# Shaping a minibinder against a bacterial acetyltransferase

The starting design is a helical minibinder of 71 residues, modelled against a bacterial acetyltransferase (GNAT) domain-containing protein. Its first, second and fourth helices meet a helical stretch of the target, along with neighbouring loops and a strand. All structures and outcomes here come from a structural model and, however plausible, remain unverified predictions.

Target sequence: MGRLIPPEPLSPAHCVGNFDCGITSLNLWIRHQALKNEASGASRTFVVCQENEVVAYYALATGSIIRQKAPGKIRRAMPDPIPVMVLGRLAVALGTQGGGLGGGLLKDAILRTYNVSLQVGVRALLAHALSEDAKAFYLRHGFIESPIEPMTLMLNLQEVQNTLEKNIHG

Starting design: QSILDELGLGPSNGKTRSERLAKISELLAERIGPRRVARMTPEQKIQYFKQMVRFDFGEDYDEEEAEEAQQ

Here is the predicted structure of the unmutated complex.
């Protein structure tokens, strides 16, 4: 059918009205809040489209965490609080779930965050898993859990450089 | 209008407390799973939902205000 477009910044031209990932708050967020947050600077949203219909998205914003929440590899040589990028939302439409699109979105978010970290201080990409299935998804992609908050997961961007160099040239 | 109205939890929706808690339970279960929600008290559900709508939409859900509006 229509092929998927690689992740790109959300714009008013994207069609979001029919988006359904099975989670009402995430459906409403992309429909009603995401562009407001773009305009205010609260977050940046990236979308995958099929024939201009959004079928998946994620959102990024900056954040910080206290040192106690970070594993030693991430905490070492860092100030308190530690600067991070927060993957606030990641959603895939029901009709496209199970095809690996979520992993592709996460890899795009990782690469984009890594590139930001070359310009400003960002130590890790942070996600809050709200379910065990979400936690397993992040763990499979190299995230590690906070020593004091098991559902808070972080990816050390220093370790990402080696992985991205292999995959990009691969 | 507001995100609360669209969720069926705004003042104009006229739900009773029982109906509001049922809707909140449904929305939370979508997000964090029905087993976790089943272990929550009504007060915990309301507090979690308040945090969720504040975080997602910048809106304030007030159960006492919703109960007064239902009168």
């Amino acid at each position: 059918m229509g092929r998927l477009i690689p992740p790109e910044p959300l714009s008013p031209a994207h069609c979001v009205g029919n988006f359904d990932c099975g989670i009402t708050s995430l459906n409403l967020w992309i429909r009603h809040q995401a562009l407001k947050n773009e305009a205010s600077g609260a977050s940046r949203t990236f979308v995958v489209c099929q024939e201009n219909e959004v079928v998946a998205y994620y959102a990024l914003a900056t954040g910080s965490i206290i040192r106690q929440k970070a594993p030693g590899k991430i905490r070492r040589a860092m100030p308190d609080p530690i600067p991070v990028m927060v993957l606030g939302r990641l959603a895939v439409a029901l009709g496209t779930q199970g095809g690996g699109l979520g992993g592709g979105l996460l890899k795009d978010a990782i690469l984009r965050t890594y590139n930001v970290s070359l310009q400003v201080g960002v130590r890790a990409l942070l996600a809050h898993a709200l379910s065990e299935d979400a936690k397993a998804f992040y763990l499979r992609h190299g995230f590690i859990e906070s020593p004091i908050e098991p559902m808070t997961l972080m990816l050390n961007l220093q370790e990402v450089q080696n992985t991205l160099e292999k995959n990009i040239h691969g | 209008q507001s995100i609360l109205d669209e969720l069926g939890l705004g003042p104009s929706n006229g739900k009773t407390r029982s109906e509001r808690l049922a809707k909140i339970s449904e929305l939370l279960a979508e997000r964090i799973g029905p087993r976790r929600v089943a272990r929550m008290t009504p007060e915990q559900k309301i507090q979690y939902f308040k945090q969720m709508v504040r975080f997602d939409f910048g809106e304030d859900y007030d159960e006492e205000e919703a109960e007064e509006a239902q009168q």

Substitutions are always in the binder, and each variant is built on, and compared with, the best design so far.

## The surface around target Thr24, Leu28 and Trp29

Do E6R and L27M bring about stronger predicted binding than that of the starting design? Binder Glu6, in helix 1, rests on target Leu28, and binder Leu27, in helix 2, on target Thr24.

Result: No, predicted binding weakens greatly, and the model cannot place the binder reliably. The reversed charge or the more flexible methionine could be responsible.

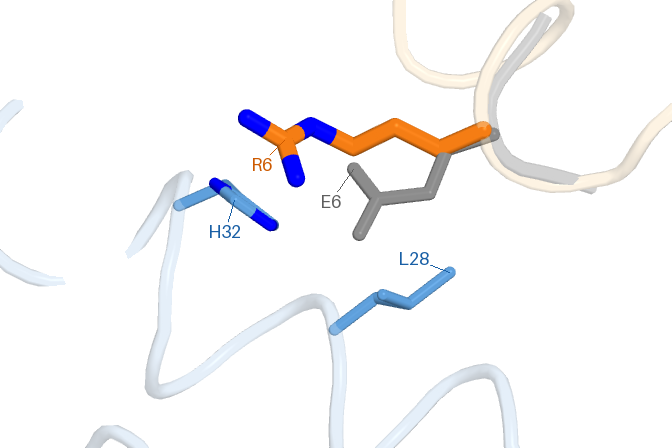
E6R near target Leu28 and His32, overlaid on the earlier pose, with the old side chain gray, the new one orange and target residues blue. Throughout, dashed lines are the polar contacts of just the one model drawn; only those that persist from model to model count as bonds in the text.

What happens to predicted affinity when R36W and F57Y are introduced? Binder Arg36, in helix 3, has no lasting target contact, while binder Phe57, in helix 4, lies against target Leu28, Trp29 and Gln33.

Result: Predicted affinity falls sharply, with no dependable pose. Tyrosine's hydroxyl may suit this largely nonpolar patch poorly, though the bulky tryptophan could also contribute.

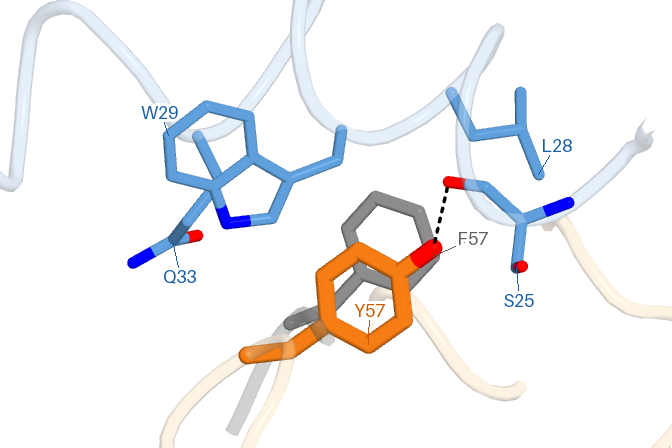
F57Y with target Ser25, Leu28, Trp29 and Gln33.

Is modelled binding better after L7M, E30A and R31H, or not? Binder Leu7 touches target Leu28, and binder Arg31 touches target Leu130. Binder Glu30 lies against target Ile23 and Thr24, hydrogen bonding to the threonine's backbone and side chain.

Result: It is much worse, and the binder's placement becomes uncertain. Alanine cannot make glutamate's side-chain hydrogen bonds, a plausible cause among three simultaneous changes.

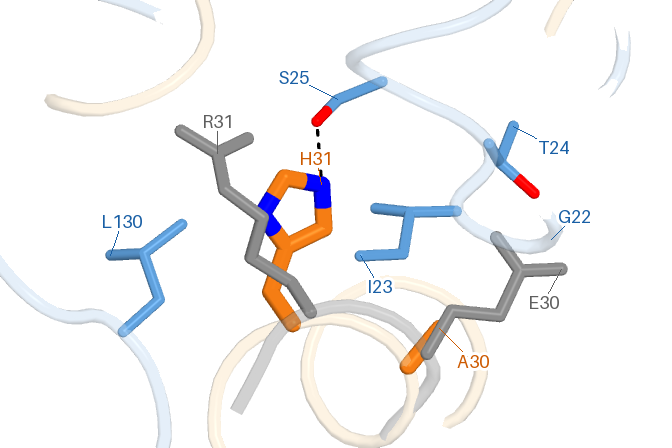
R31H and E30A with target Ile23, Thr24, Ser25 and Leu130.

Do E30V and D56V strengthen predicted binding? Binder Glu30 hydrogen bonds to target Thr24. Binder Asp56, in helix 4, forms a salt bridge with target Arg89 and a hydrogen bond from its own backbone to target Trp29.

Result: No, predicted binding weakens severely, and no convincing complex emerges. Valine has neither charge nor polar side-chain atoms, so the pair probably removes polar anchors from both helices.

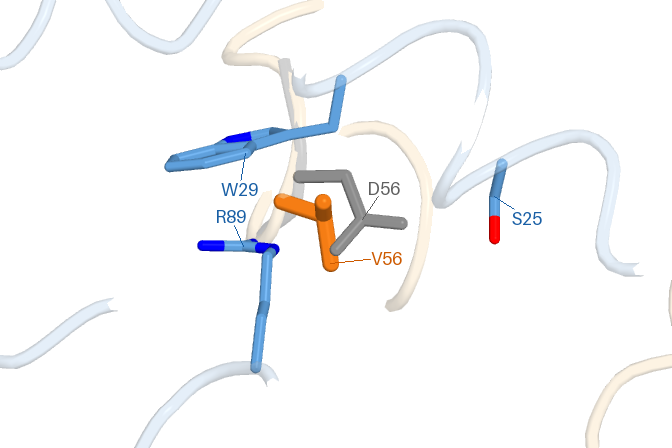
D56V near target Ser25, Trp29 and Arg89, overlaid on the earlier pose.

What happens to computed affinity with L7F and R54K? Binder Leu7, in helix 1, meets only target Leu28, and binder Arg54, in helix 4, has no regular target partner.

Result: Computed affinity rises, making this the best design so far. Binder Phe7 spans target Thr24, Ser25 and Leu28, and binder Met52 now settles against target Ser25. Binder Lys54 still makes no steady contact, so the broader aromatic ring is the likelier cause, although it is not tested alone.

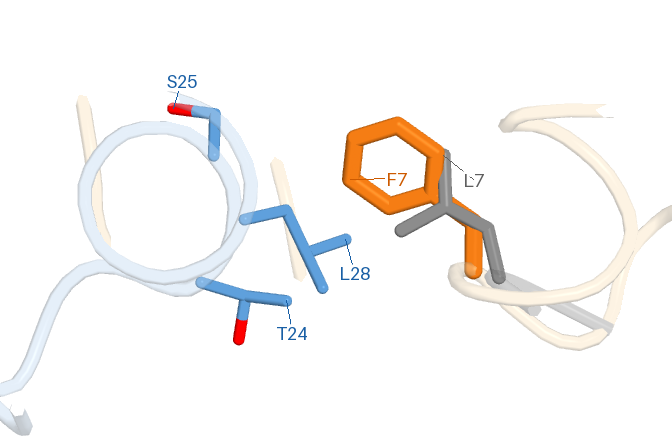
L7F with target Thr24, Ser25 and Leu28.

## Target Arg89, Leu130 and the interface rim

Is predicted binding better after I32W, D56Y and F57W, or not? Binder Ile32, in helix 2, now rests on target Leu130. Binder Asp56 pairs with target Arg89, and binder Phe57 sits against target Leu28, Trp29 and Gln33.

Result: It is far worse, with no trustworthy pose. Three larger side chains may crowd the interface, and tyrosine cannot supply the negative charge for the salt bridge.

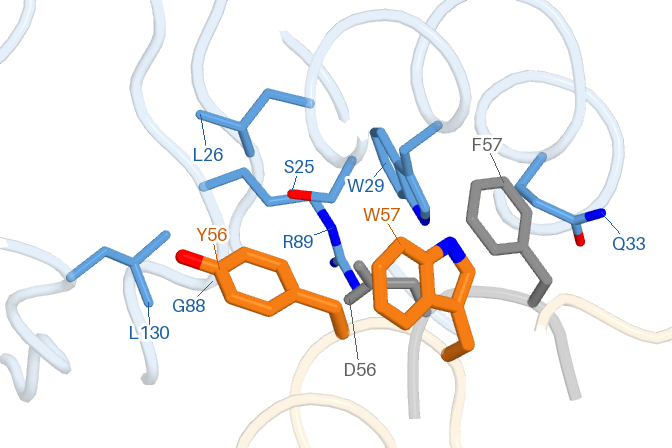
D56Y and F57W with target Trp29, Gln33, Arg89 and Leu130.

Do Q1S, K23R and Q47E bring about stronger predicted binding? Binder Gln1 is at the chain's start, Lys23 in helix 2 and Gln47 in helix 4, and none touches the target consistently.

Result: Yes, stronger binding is predicted, and all three join Phe7 and Lys54 in the best design so far. Binder Arg23 grazes target Thr24, Ser1 and Glu47 make no steady contact, and binder Ile32 loses its contact with target Leu130. These shifts do not explain the gain.

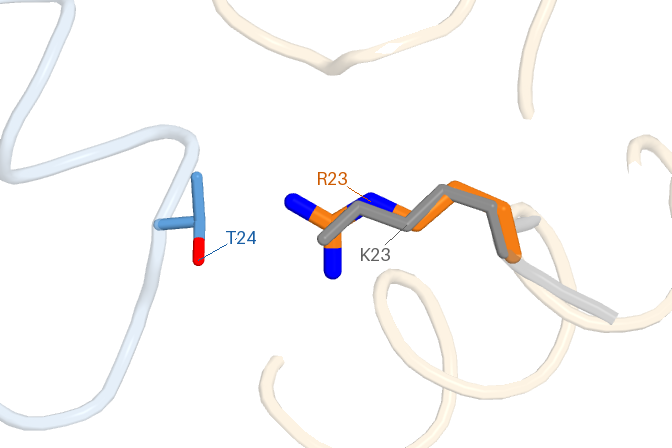
K23R with target Thr24.

What happens to predicted affinity when Y48W and D56F are introduced into helix 4? Binder Tyr48 brushes target Leu130, while binder Asp56 bonds to target Trp29 and Arg89.

Result: Predicted affinity drops steeply, and the model settles on no reliable arrangement. Phenylalanine, like valine and tyrosine before it, cannot form the salt bridge, which may be the shared problem. The tryptophan's part is unknown.

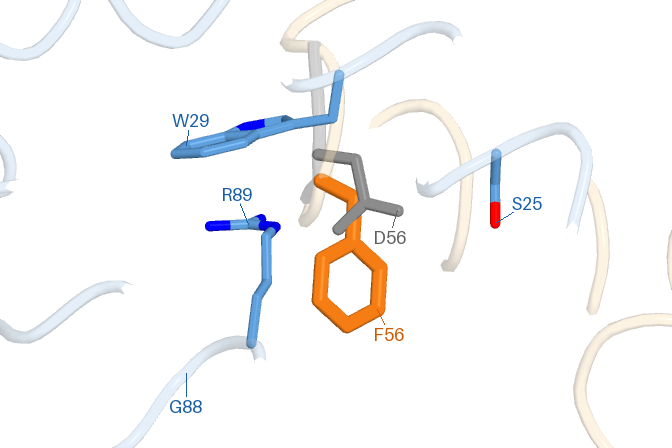
D56F near target Ser25, Trp29 and Arg89, overlaid on the earlier pose.

Is modelled binding better after S25D and F55E, or not? Binder Ser25, in helix 2, has no stable target contact, and binder Phe55, in helix 4, only skims target Arg89.

Result: Better, yes, and both are carried forward. Binder Asp25 makes no steady contact, and binder Glu55 still only skims target Arg89. Extra negative charge near that arginine may help, but no new salt bridge appears, so the reason remains uncertain.

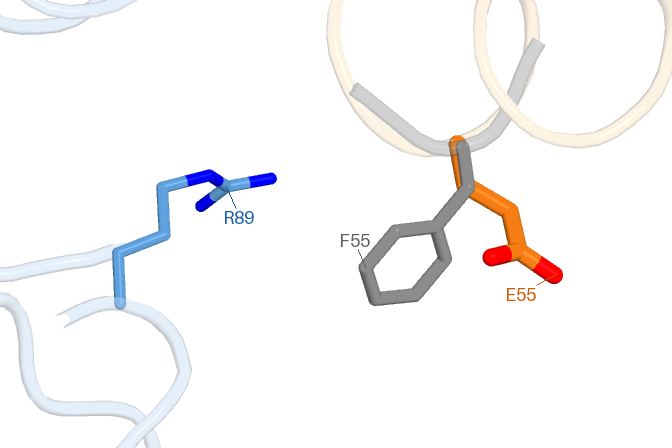
F55E with target Arg89.

## Along the target's Thr24 to Gln33 stretch

Do L27K and R36Q strengthen predicted binding? Binder Leu27 leans on target Thr24, and binder Arg36 now lightly touches target Leu130.

Result: No, predicted binding weakens greatly, leaving the pose in doubt. Lysine, like methionine earlier, may fit against the threonine less snugly than branched leucine, but both of those variants also change binder Arg36 or Glu6.

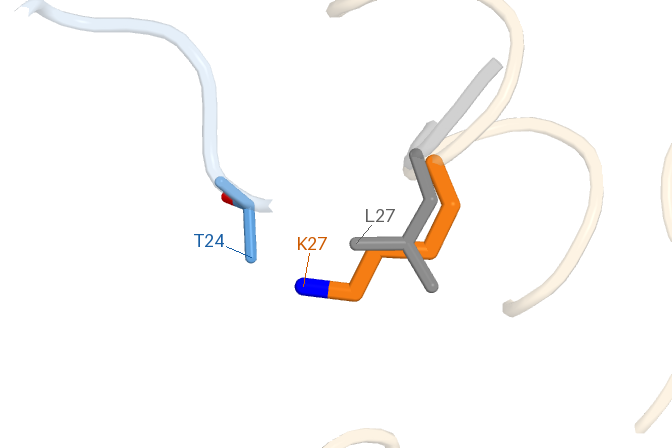
L27K with target Thr24.

What happens to computed affinity with I3V and F57D? Binder Ile3, in helix 1, covers target Leu28 and His32, and binder Phe57 covers target Leu28, Trp29 and Gln33.

Result: Computed affinity falls a long way, and the binder has no dependable placement. Both substitutions shrink side chains around target Leu28, and aspartate probably adds the cost of a charge against nonpolar neighbours.

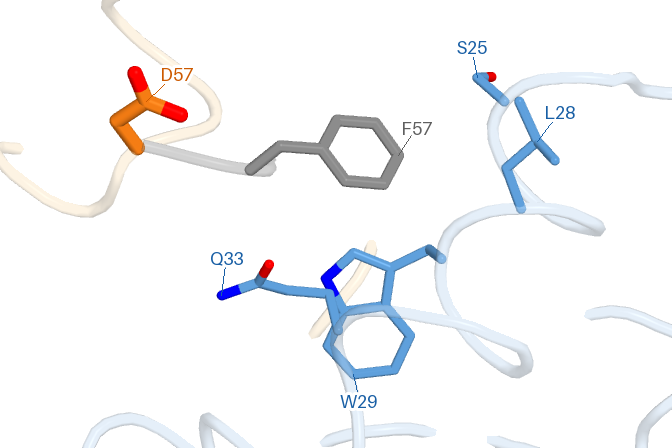
F57D near target Leu28, Trp29 and Gln33, overlaid on the earlier pose.

Is predicted binding better after F7T and R23T, or not? Binder Phe7 lies across target Thr24, Ser25 and Leu28, and binder Arg23 grazes target Thr24.

Result: It is much worse. Binder Thr7 hardly reaches target Leu28, and binder Thr23 makes no steady contact. Binder Ile3 also loses target His32, and binder Met52 loses target Ser25. With the earlier gain from the variant carrying L7F, this suggests that a large ring at position 7 helps seat its neighbours too.

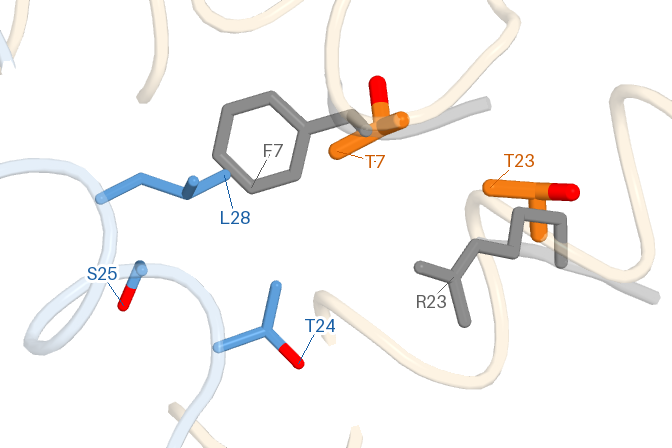
F7T and R23T with target Thr24, Ser25 and Leu28.

Do E6D and E30L bring about stronger predicted binding? Binder Glu6 now lies against target Leu28 and His32, while binder Glu30 touches target Ile23 and hydrogen bonds to target Thr24.

Result: No, predicted binding is far weaker, without a credible pose. Leucine offers bulk but no side-chain hydrogen bonds, and the shorter aspartate may fall short of the surface that Glu6 covers.

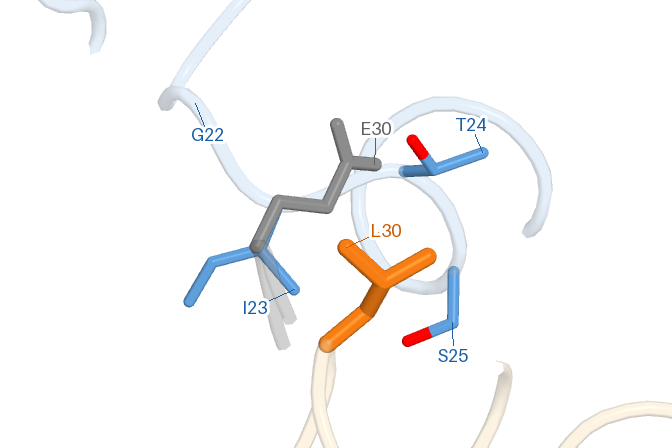
E30L with target Gly22, Ile23, Thr24 and Ser25.

What happens to predicted affinity when R31Y and D56E are introduced? Binder Arg31 rests on target Leu130 and now hydrogen bonds to target Ser25. Binder Asp56 bonds to target Trp29 and Arg89.

Result: Predicted affinity falls, though less than with the other variants at position 56. Binder Glu56 keeps both the salt bridge and the backbone hydrogen bond, which may explain the milder loss. Binder Tyr31 still meets target Leu130 but drops the bond to target Ser25, and binder Glu6 loses target His32. Either substitution could account for the decline.

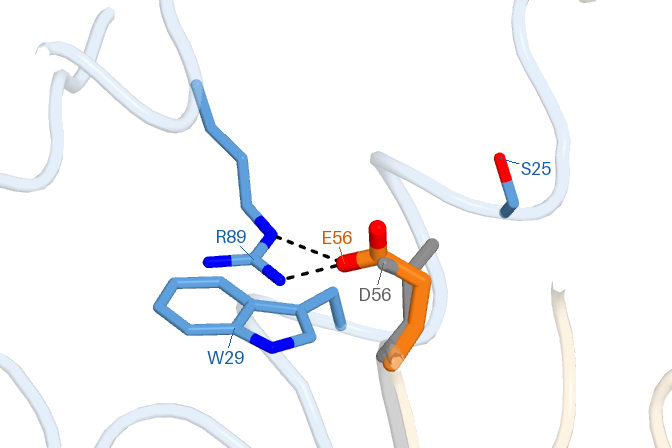
D56E with target Ser25, Trp29 and Arg89.

Is modelled binding better after E6N and E30I, or not? Binder Glu6 lies along target Leu28 and His32, and binder Glu30 holds target Thr24 through hydrogen bonds.

Result: It is far worse, and the placement is unreliable. Isoleucine, like alanine, valine and leucine, cannot reproduce those bonds, which points to a need for polarity at position 30. The shorter, neutral asparagine may add to the loss.

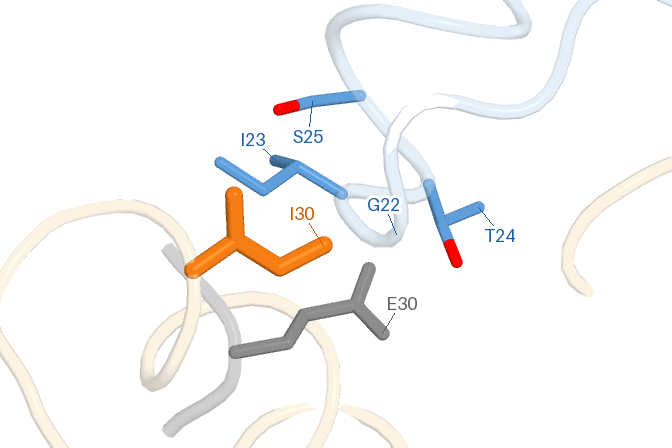
E30I near target Ile23, Thr24 and Ser25, overlaid on the earlier pose.

## What this target wants from a binder

The best design overall carries Q1S, L7F, K23R, S25D, Q47E, R54K and F55E. It is predicted to bind far better than the starting design, and its interface is modelled with confidence.

Final design: SSILDEFGLGPSNGKTRSERLARIDELLAERIGPRRVARMTPEQKIEYFKQMVKEDFGEDYDEEEAEEAQQ

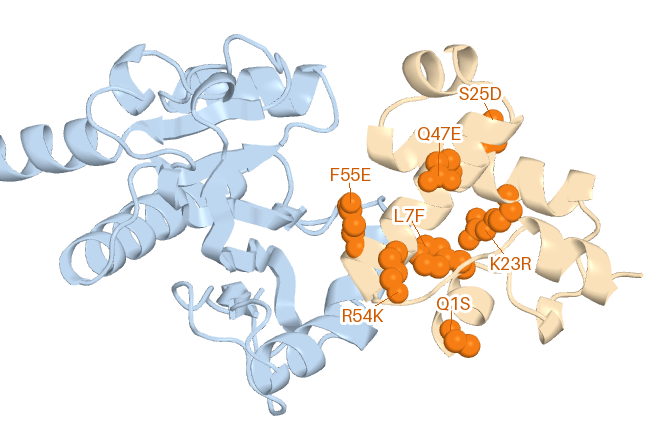
The whole final complex, with the target pale blue, the binder pale orange and side chains that differ from the start as orange spheres.

The predictions favor nonpolar cover for the target's helix: binder Phe7 across Thr24, Ser25 and Leu28, binder Phe57 against Leu28, Trp29 and Gln33, and binder Ile3 against Leu28 and His32. Binder Leu27 on target Thr24, Met52 on target Ser25 and Ile32 on target Leu130 extend this packing, as does the long side chain of binder Glu6.

They also favor well-placed polar groups: binder Glu30 hydrogen bonding to target Thr24, binder Arg31 to target Ser25, and an acid at binder position 56, preferably aspartate, paired with target Arg89. The rim accepts changes such as K23R and F55E.

The predictions argue against nonpolar side chains at binder position 30, uncharged ones at 56, a small one at 7, and tyrosine, tryptophan or aspartate at 57. Variants that replace binder Glu6 or Leu27 also fare poorly. Because every variant combines substitutions, each preference is an inference from the overall pattern.